The surface that this nanobody covered on its target, a DUF7768 domain-containing protein, was made of loops, with an acidic stretch lying beside a pair of aromatic side chains and an arginine. All the structures and binding effects described here were computed, and none was measured.

Target sequence: MPSDRGRDAVEPEEAPPAPLTAPGDLPAGGKSAEDILASIFSPVPEASPLEQLEQTLRHPKKLIYIAMSNRNFYWRMHVSKVVLDEGYVPINPFMLFDYYLLHTVPKQLVREAINNLLSRCDEVWVFGTMSLGVKVQVGIARRLKKPLRFYDIADLPEQVYRISEKLAQEEGRD

Starting nanobody: DVQLQASGGGSVQAGGSLRLSCVASQNLDDDWYLGWYRQVPGSQRERVALIHDGRTRYAGSVEGRFTISRDNAKNSIYLQMNNLKPEDSAVYYCRAKKYPPYWGQGTQVTVSS

Predicted structure:
Amino acid sequence: MPSDRGRDAVEPEEAPPAPLTAPGDLPAGGKSAEDILASIFSPVPEASPLEQLEQTLRHPKKLIYIAMSNRNFYWRMHVSKVVLDEGYVPINPFMLFDYYLLHTVPKQLVREAINNLLSRCDEVWVFGTMSLGVKVQVGIARRLKKPLRFYDIADLPEQVYRISEKLAQEEGRD
Amino acid sequence: DVQLQASGGGSVQAGGSLRLSCVASQNLDDDWYLGWYRQVPGSQRERVALIHDGRTRYAGSVEGRFTISRDNAKNSIYLQMNNLKPEDSAVYYCRAKKYPPYWGQGTQVTVSS
Repeated sequence: MPSDRGRDAVEPEEAPPAPLTAPGDLPAGGKSAEDILASIFSPVPEASPLEQLEQTLRHPKKLIYIAMSNRNFYWRMHVSKVVLDEGYVPINPFMLFDYYLLHTVPKQLVREAINNLLSRCDEVWVFGTMSLGVKVQVGIARRLKKPLRFYDIADLPEQVYRISEKLAQEEGRD
Repeated sequence: DVQLQASGGGSVQAGGSLRLSCVASQNLDDDWYLGWYRQVPGSQRERVALIHDGRTRYAGSVEGRFTISRDNAKNSIYLQMNNLKPEDSAVYYCRAKKYPPYWGQGTQVTVSS
């Protein structure tokens, strides 16, 4: 299956301007995205940037490669939030390689970059349908002996369920 | 926006059957996740049955008794409920999701002993 189905999927420009999660998840009149980003990247009074880095290096968090079909591109941030909520670092190729890069960079280079990201992540988590492309990435993860997790995303935006590998491999999933 | 109209609920004695219907305001191709969910007051909605890309899944408590189906020509989703039990009593909602989800208004099912 071609991995470039993401360019033909219903993108945010087709999708309703609805919230990234269920209605009411983001309160009206809250801080703007710019204000939130500024608060994240501003120095905190209690710790310098160097002190923060040293704390991170003492307690490194796992990098989680997110494997998902381009059919689920709309949900890329929702599944990445699942990884963050578990306390890990999400590496989602659909959030790293947007449409500009997909249209202007040869597909082989993008595939090589994605494979490099996968090889450097600590675990691979599969969200939703195991398309042909996702099955290939699962195969790579197994060859590299990376832990795998599987999630049912049919009930997004409300819920995401961890499921067994056997259940994820059976037809009728997602 | 998609509008969903659920119907077919009612009262039935244990062991009986009901068929729920849900009519959508537009065509729902195989990429849509179509499902039936139920809710008892004070509880969260739980998924009862799901159909996506021609494949079905069921909650363990209803497997073998309930059947989800669809009719693309009629933009309709069905839930055939057989061998009903008092614990199946709930408001049943249909749901259609491709991106944001859409919900039907619900239809009450009441199963008496």

Numbering runs sequentially along each chain, without an antibody scheme. The acidic stretch, from the target's Asp152 to Glu158, met the binder's framework residues Tyr37 and Arg47 along with side chains from all three CDRs. The binder's CDR3 also reached the target's Tyr74 and Trp75, while CDR1 touched Arg71 and CDR2 touched Glu171. Each variant was made from the best design so far, the working design, and compared with it.

The first mutation was Thr56 to Ile, at a CDR2 position with no steady hold on the target. With Ile in place, the binder was predicted to match the working design. The pose shifted, but Ile found no partner either, so the extra hydrophobic surface presumably had nothing to cover.

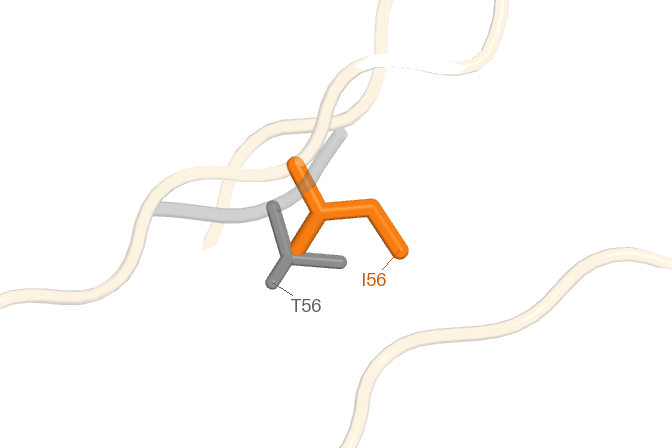
Thr56 to Ile, with no target residue near enough to draw; in the close-ups the old side chain is gray, the new one orange and the target's residues blue. The close-ups each come from a single predicted structure, whose polar contacts are dashed; only those that persist from model to model count as bonds in the text.

Lys97 to Gly removed a CDR3 side chain that lay against the target's Trp75 and hydrogen-bonded to the backbone of Ile153 and Ala154. The computed consequence was preserved binding. Gly made no lasting contact, and the binder's Arg95 lost its salt bridge to Asp155. In the shifted pose, however, the binder's Tyr99 settled against Trp75, which may have compensated.

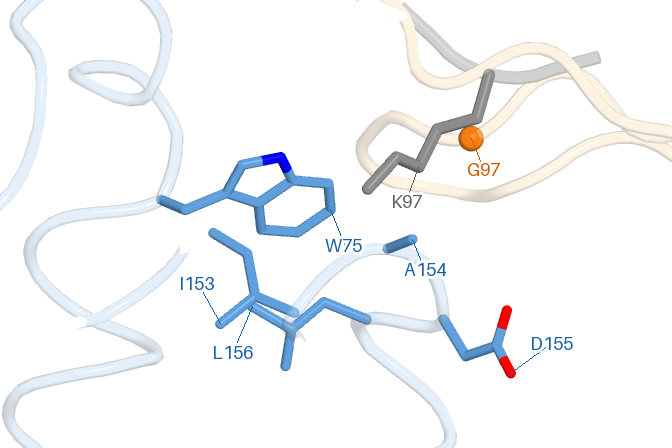
Lys97 to Gly, with the target's Trp75 and Ile153 to Leu156.

In CDR2, Arg57 to Phe replaced a residue that formed a salt bridge with the target's Asp152. The predicted outcome for binding was a decline. The variant could not be placed reliably on the target, so its contacts were uncertain, but losing a positive charge beside the acidic loop was a plausible cost in this design.

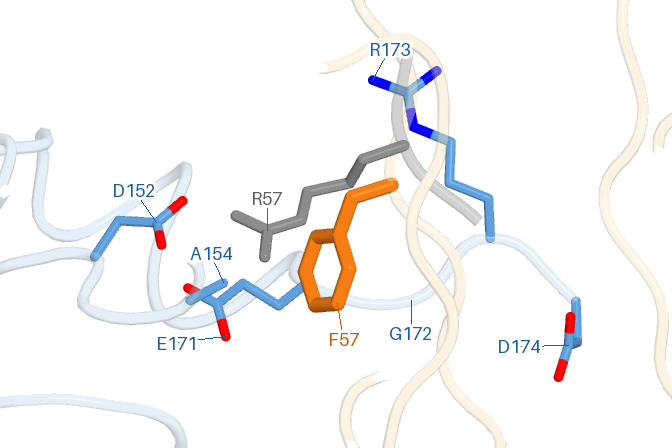
Arg57 to Phe, with the target's Asp152, Ala154 and Glu171 to Asp174.

Arg57 to Leu gave up the same salt bridge for an aliphatic side chain. Carrying Leu, the binder was expected to underperform the working design, and again no trustworthy pose emerged. That two differently shaped nonpolar residues fared alike suggested that the charge pair mattered at this stage.

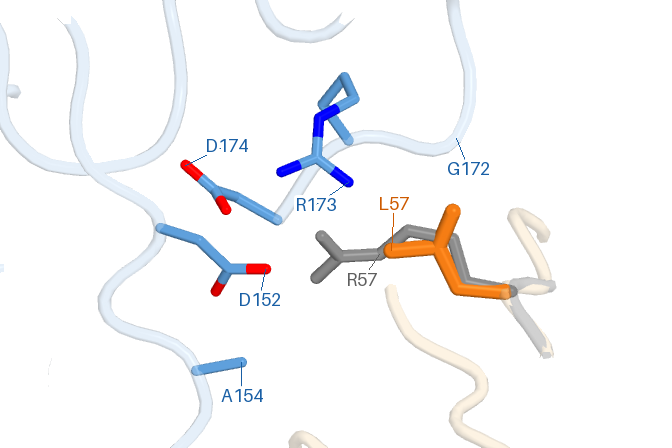
Arg57 to Leu, laid onto the earlier design's pose, with the target's Asp152, Ala154 and Gly172 to Asp174.

Leu50 to Phe enlarged a CDR2 residue resting on the target's Ala154. The modelled effect was to leave binding about where it had been. Phe kept that contact as the pose adjusted, and the binder picked up contacts with the target's Asn72, Thr129 and Met130 while losing some packing on Glu171 and Asp155. Gains and losses apparently cancelled, and the starting sequence remained the working design.

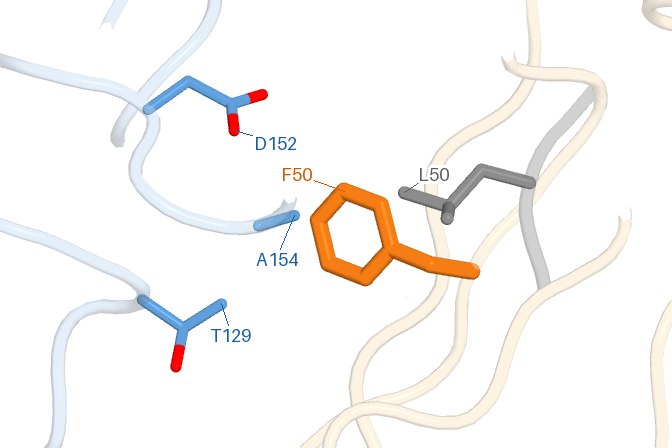
Leu50 to Phe, with the target's Thr129, Asp152 and Ala154.

Also in CDR2, His52 to Arg changed a residue that only grazed the target's Thr129. The predicted result was an improvement. Arg hydrogen-bonded to the target's Asn72, and the binder's Arg57 gained a bond to the backbone of Leu167, although its Arg55 came off Glu171. The longer side chain probably earned more by reaching Asn72 than it paid for approaching the positive charge of the target's Arg71. Arg52 was carried forward.

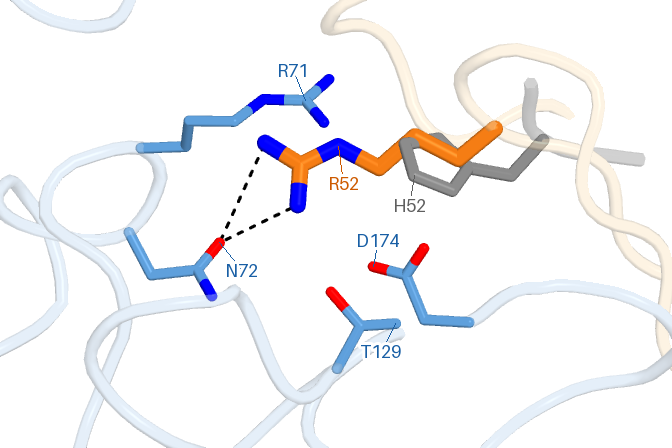
His52 to Arg, with the target's Arg71, Asn72, Thr129 and Asp174.

Tyr33 to His put a smaller ring at a CDR1 position that leaned on the target's Ala154. With His there, the binder was computed to be level with the working design. His still covered Ala154, so the full tyrosine ring seemed unnecessary. In the altered pose the binder's Arg47 gained packing on Asp155, while contacts with Leu156 and Leu167 lapsed.

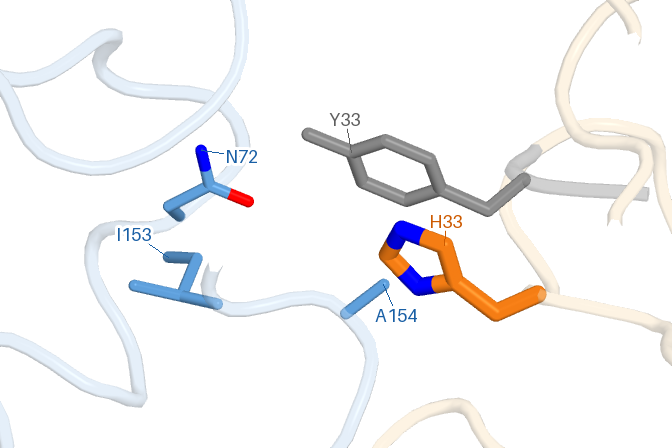
Tyr33 to His, with the target's Asn72, Ile153 and Ala154.

Tyr99 to His made the same exchange in CDR3, where the binder's tyrosine lay against the target's Tyr74. The expected consequence was unchanged binding. The pose moved, but His kept the contact, suggesting that either flat ring could serve.

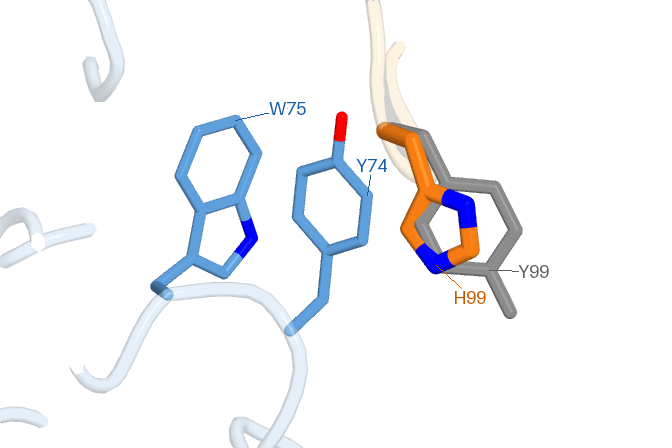
Tyr99 to His, with the old binder laid onto the new pose and the target's Tyr74 and Trp75 drawn.

Asp30 to Tyr altered a CDR1 residue that just brushed the target's Arg71. The prediction for binding was no real change. Despite a shift in pose, Tyr came no closer to engaging Arg71, and the position was probably too peripheral for charge or size to count.

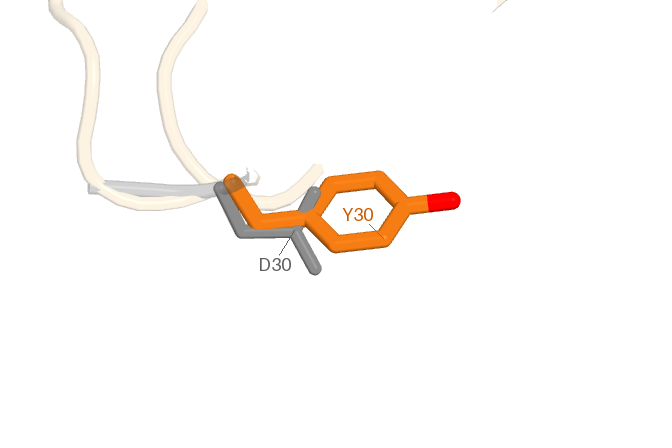
Asp30 to Tyr, with the old binder laid onto the new pose and no target residue close enough to show.

Tyr33 to Asp replaced the ring on the target's Ala154 with a short, acidic side chain. With this mutation, the binder was predicted to fall far below the working design, and no dependable pose was found. Since the smaller His had been tolerated, charge was the likelier culprit: Ala154 sits between Asp152 and Asp155, an unwelcoming place for another carboxylate.

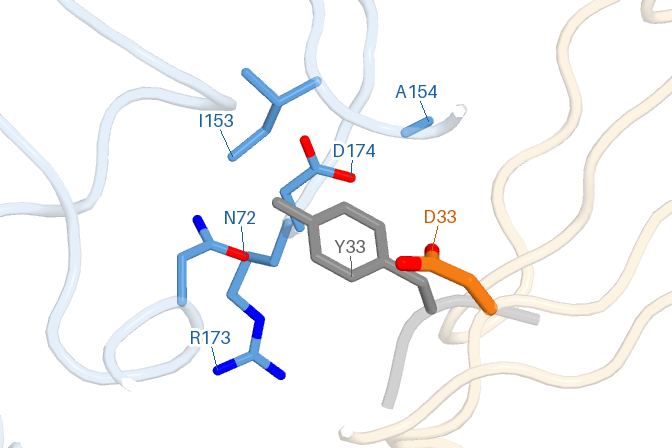
Tyr33 to Asp, with the target's Asn72, Ile153, Ala154, Arg173 and Asp174.

Leu50 to Arg introduced a positive charge at the CDR2 position that also rested on the target's Ala154. The computed consequence was weakened binding. The pose changed, and Arg left Ala154 to form a salt bridge with the target's Glu171. Leu and Phe had both kept the nonpolar contact, so the new ion pair may have been a poor exchange for it.

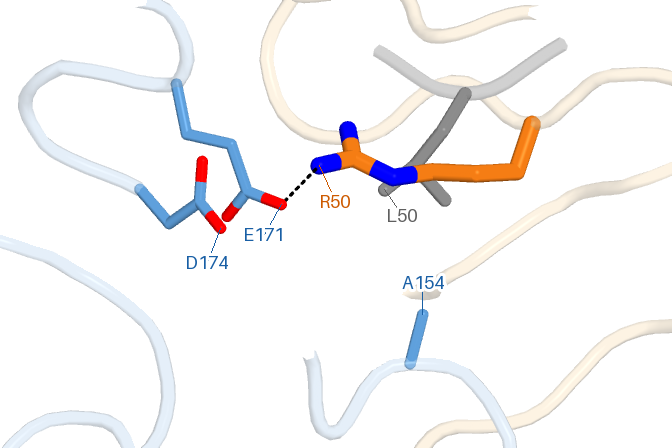
Leu50 to Arg, with the target's Ala154, Glu171 and Asp174.

Arg95 to Asn shortened and neutralized a CDR3 residue that packed against the target's Asp155, formed salt bridges with Asp155 and Glu158, and hydrogen-bonded to the backbone of Ala154 and Leu156. The modelled outcome was a steep decline in binding, with no credible placement on the target. Asn presumably lacked both the reach and the charge to engage acidic side chains and backbone carbonyls at once.

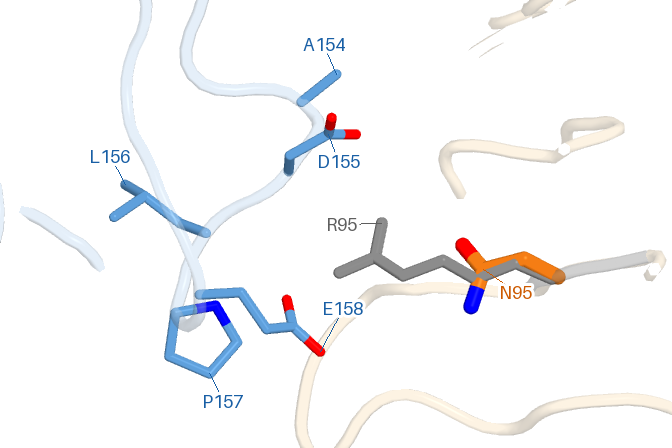
Arg95 to Asn, laid onto the earlier design's pose, with the target's Ala154 to Glu158.

Asp29 to Ser took a charge from a CDR1 position that had no consistent target contact. With Ser in place, the binder was expected to equal the working design. Ser had no partner either. The pose shifted and the binder's Asp31 lost its salt bridge to the target's Arg71, apparently at little cost.

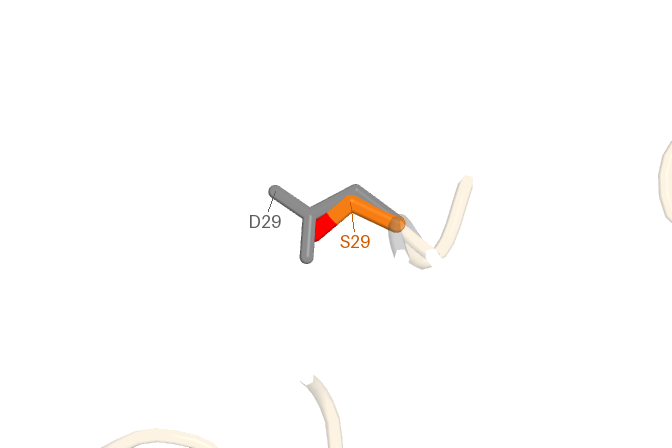
Asp29 to Ser, with the old binder laid onto the new pose and no target residue within drawing range.

Asp53 to Tyr changed a CDR2 residue that both packed against the target's Arg71 and paired with its charge. The predicted effect was to preserve binding. Tyr kept the packing in a shifted pose, while the binder's Asp31 lost its bridge to Arg71 and its Arg95 stopped packing on Asp155. The binder's Arg52 also drew away from Arg71, and relief of that repulsion may have offset the losses.

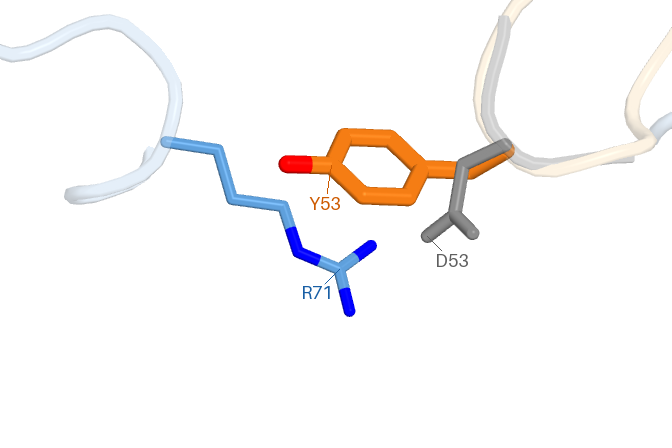
Asp53 to Tyr, with the old binder laid onto the new pose and the target's Arg71 drawn.

Arg52 to Gln put a neutral amide in place of the side chain that bonded to the target's Asn72 and sat near its Arg71. The computed outcome for binding was a decline. Gln only skimmed Arg71 and Thr129, and as the pose moved, the binder's Asp53 lost its salt bridge to Arg71 and its Lys97 let go of Leu156. Like His, Gln seemed too short to reach Asn72, and Arg52 stayed.

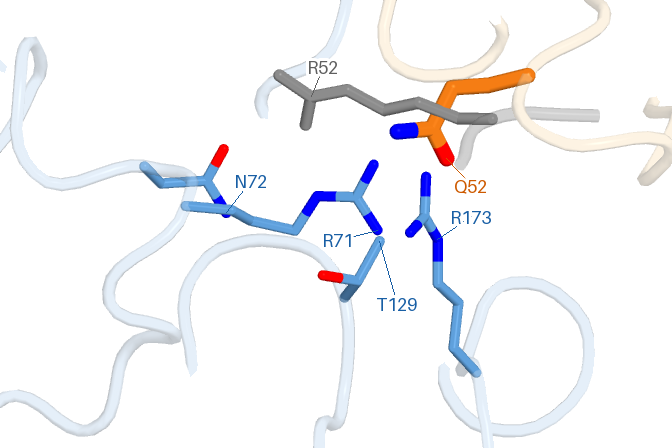
Arg52 to Gln, with the target's Arg71, Asn72, Thr129 and Arg173.

Tyr33 to Gln exchanged the ring on the target's Ala154 for a flexible, uncharged side chain. With Gln there, the binder was predicted to outperform the working design. Gln kept the packing and added a hydrogen bond to the Ala154 backbone, although in the new pose the binder's Leu50 left Ala154 and its Arg57 left Leu167. The amide probably helped by offering a bond that neither ring had made, without the negative charge of Asp. Gln33 joined Arg52 in the working design.

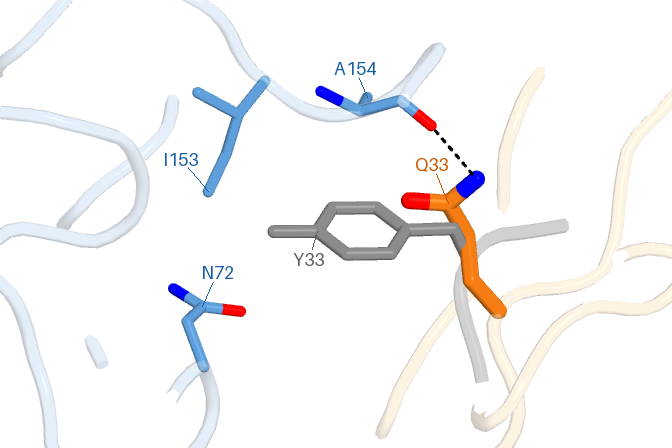
Tyr33 to Gln, with the target's Asn72, Ile153 and Ala154.

Lys97 to Arg kept the charge of a residue that now lay on the target's Trp75 and bonded to the backbone of Ala154 and Leu156. The modelled consequence was similar binding. Arg retained those contacts and added the Ile153 backbone, and with the shift in pose the binder's Arg52 packed on the target's Arg71. As Gly had also been tolerated earlier, this position seemed to have little leverage, and Lys was retained.

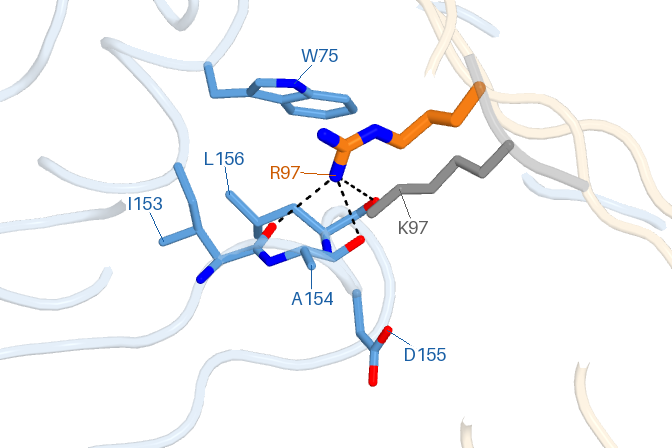
Lys97 to Arg, with the target's Trp75 and Ile153 to Leu156.

Arg57 to Phe was then tried in the design carrying Gln33 and Arg52, where Arg57 formed salt bridges with the target's Asp152 and Glu171 and packed on the latter. The predicted outcome was an improvement. Phe lay against the target's Gly172 and Arg173, while the binder's Gln33 and Arg47 gained hydrogen bonds to the backbone of Asp174 and Gly172, respectively. Against this, Arg47 came near the like charge of Arg173, Gln33 lost its packing on Ala154, and the binder's Asp31 and Asp53 lost their bridges to Arg71.

Glycine leaves the backbone open to a flat ring, which may explain the fit. The same mutation had been unfavorable in the starting design, so its value evidently depended on Gln33, Arg52 or both, and no variant separated them. Phe57 was kept.

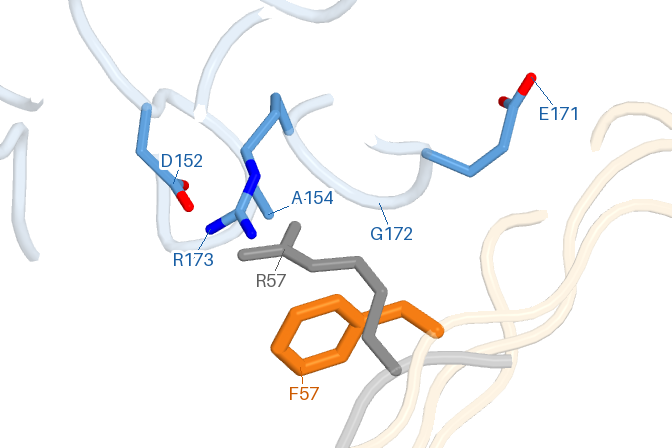
Arg57 to Phe, with the target's Asp152, Ala154 and Glu171 to Arg173.

The best design overall thus combined Tyr33 to Gln, His52 to Arg and Arg57 to Phe. It was predicted to bind far better than the start, with moderate confidence in the modelled interface.

Final nanobody: DVQLQASGGGSVQAGGSLRLSCVASQNLDDDWQLGWYRQVPGSQRERVALIRDGRTFYAGSVEGRFTISRDNAKNSIYLQMNNLKPEDSAVYYCRAKKYPPYWGQGTQVTVSS

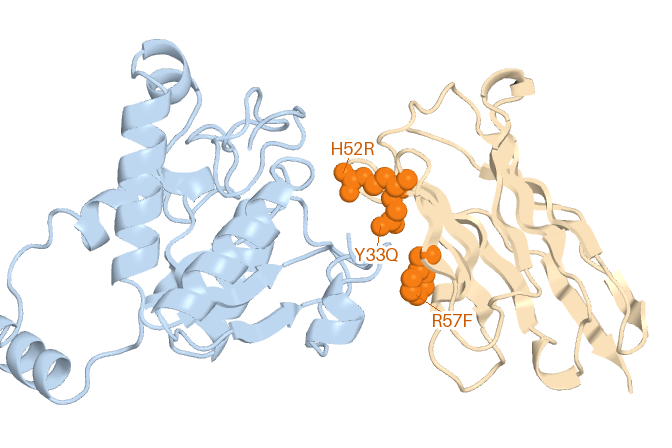
The whole final complex, with the target pale blue, the binder pale orange and the side chains that differ from the start as orange spheres.

Taken together, the predictions favored a binder that met the target's Asp152 to Glu158 loop with long basic side chains and hydrogen-bond donors. Arg at binder position 95 appeared central, supported by Tyr37 and Arg47, although those two were never varied. Position 33 did best with a neutral amide that could bond to the target's backbone. Position 52 favored Arg, which in the final model reached the target's Asn72, the Arg71 backbone and Asp174. Position 57 favored Phe against the target's C-terminal tail, but only once Gln33 and Arg52 were present.

Binder positions 29, 30, 53, 56, 97 and 99 accepted the replacements tried with little predicted effect. The computed results argued against an acid at 33, Arg in place of a nonpolar residue at 50, shortening the arginines at 52 or 95, and removing the charge at 57 from an otherwise unchanged starting binder.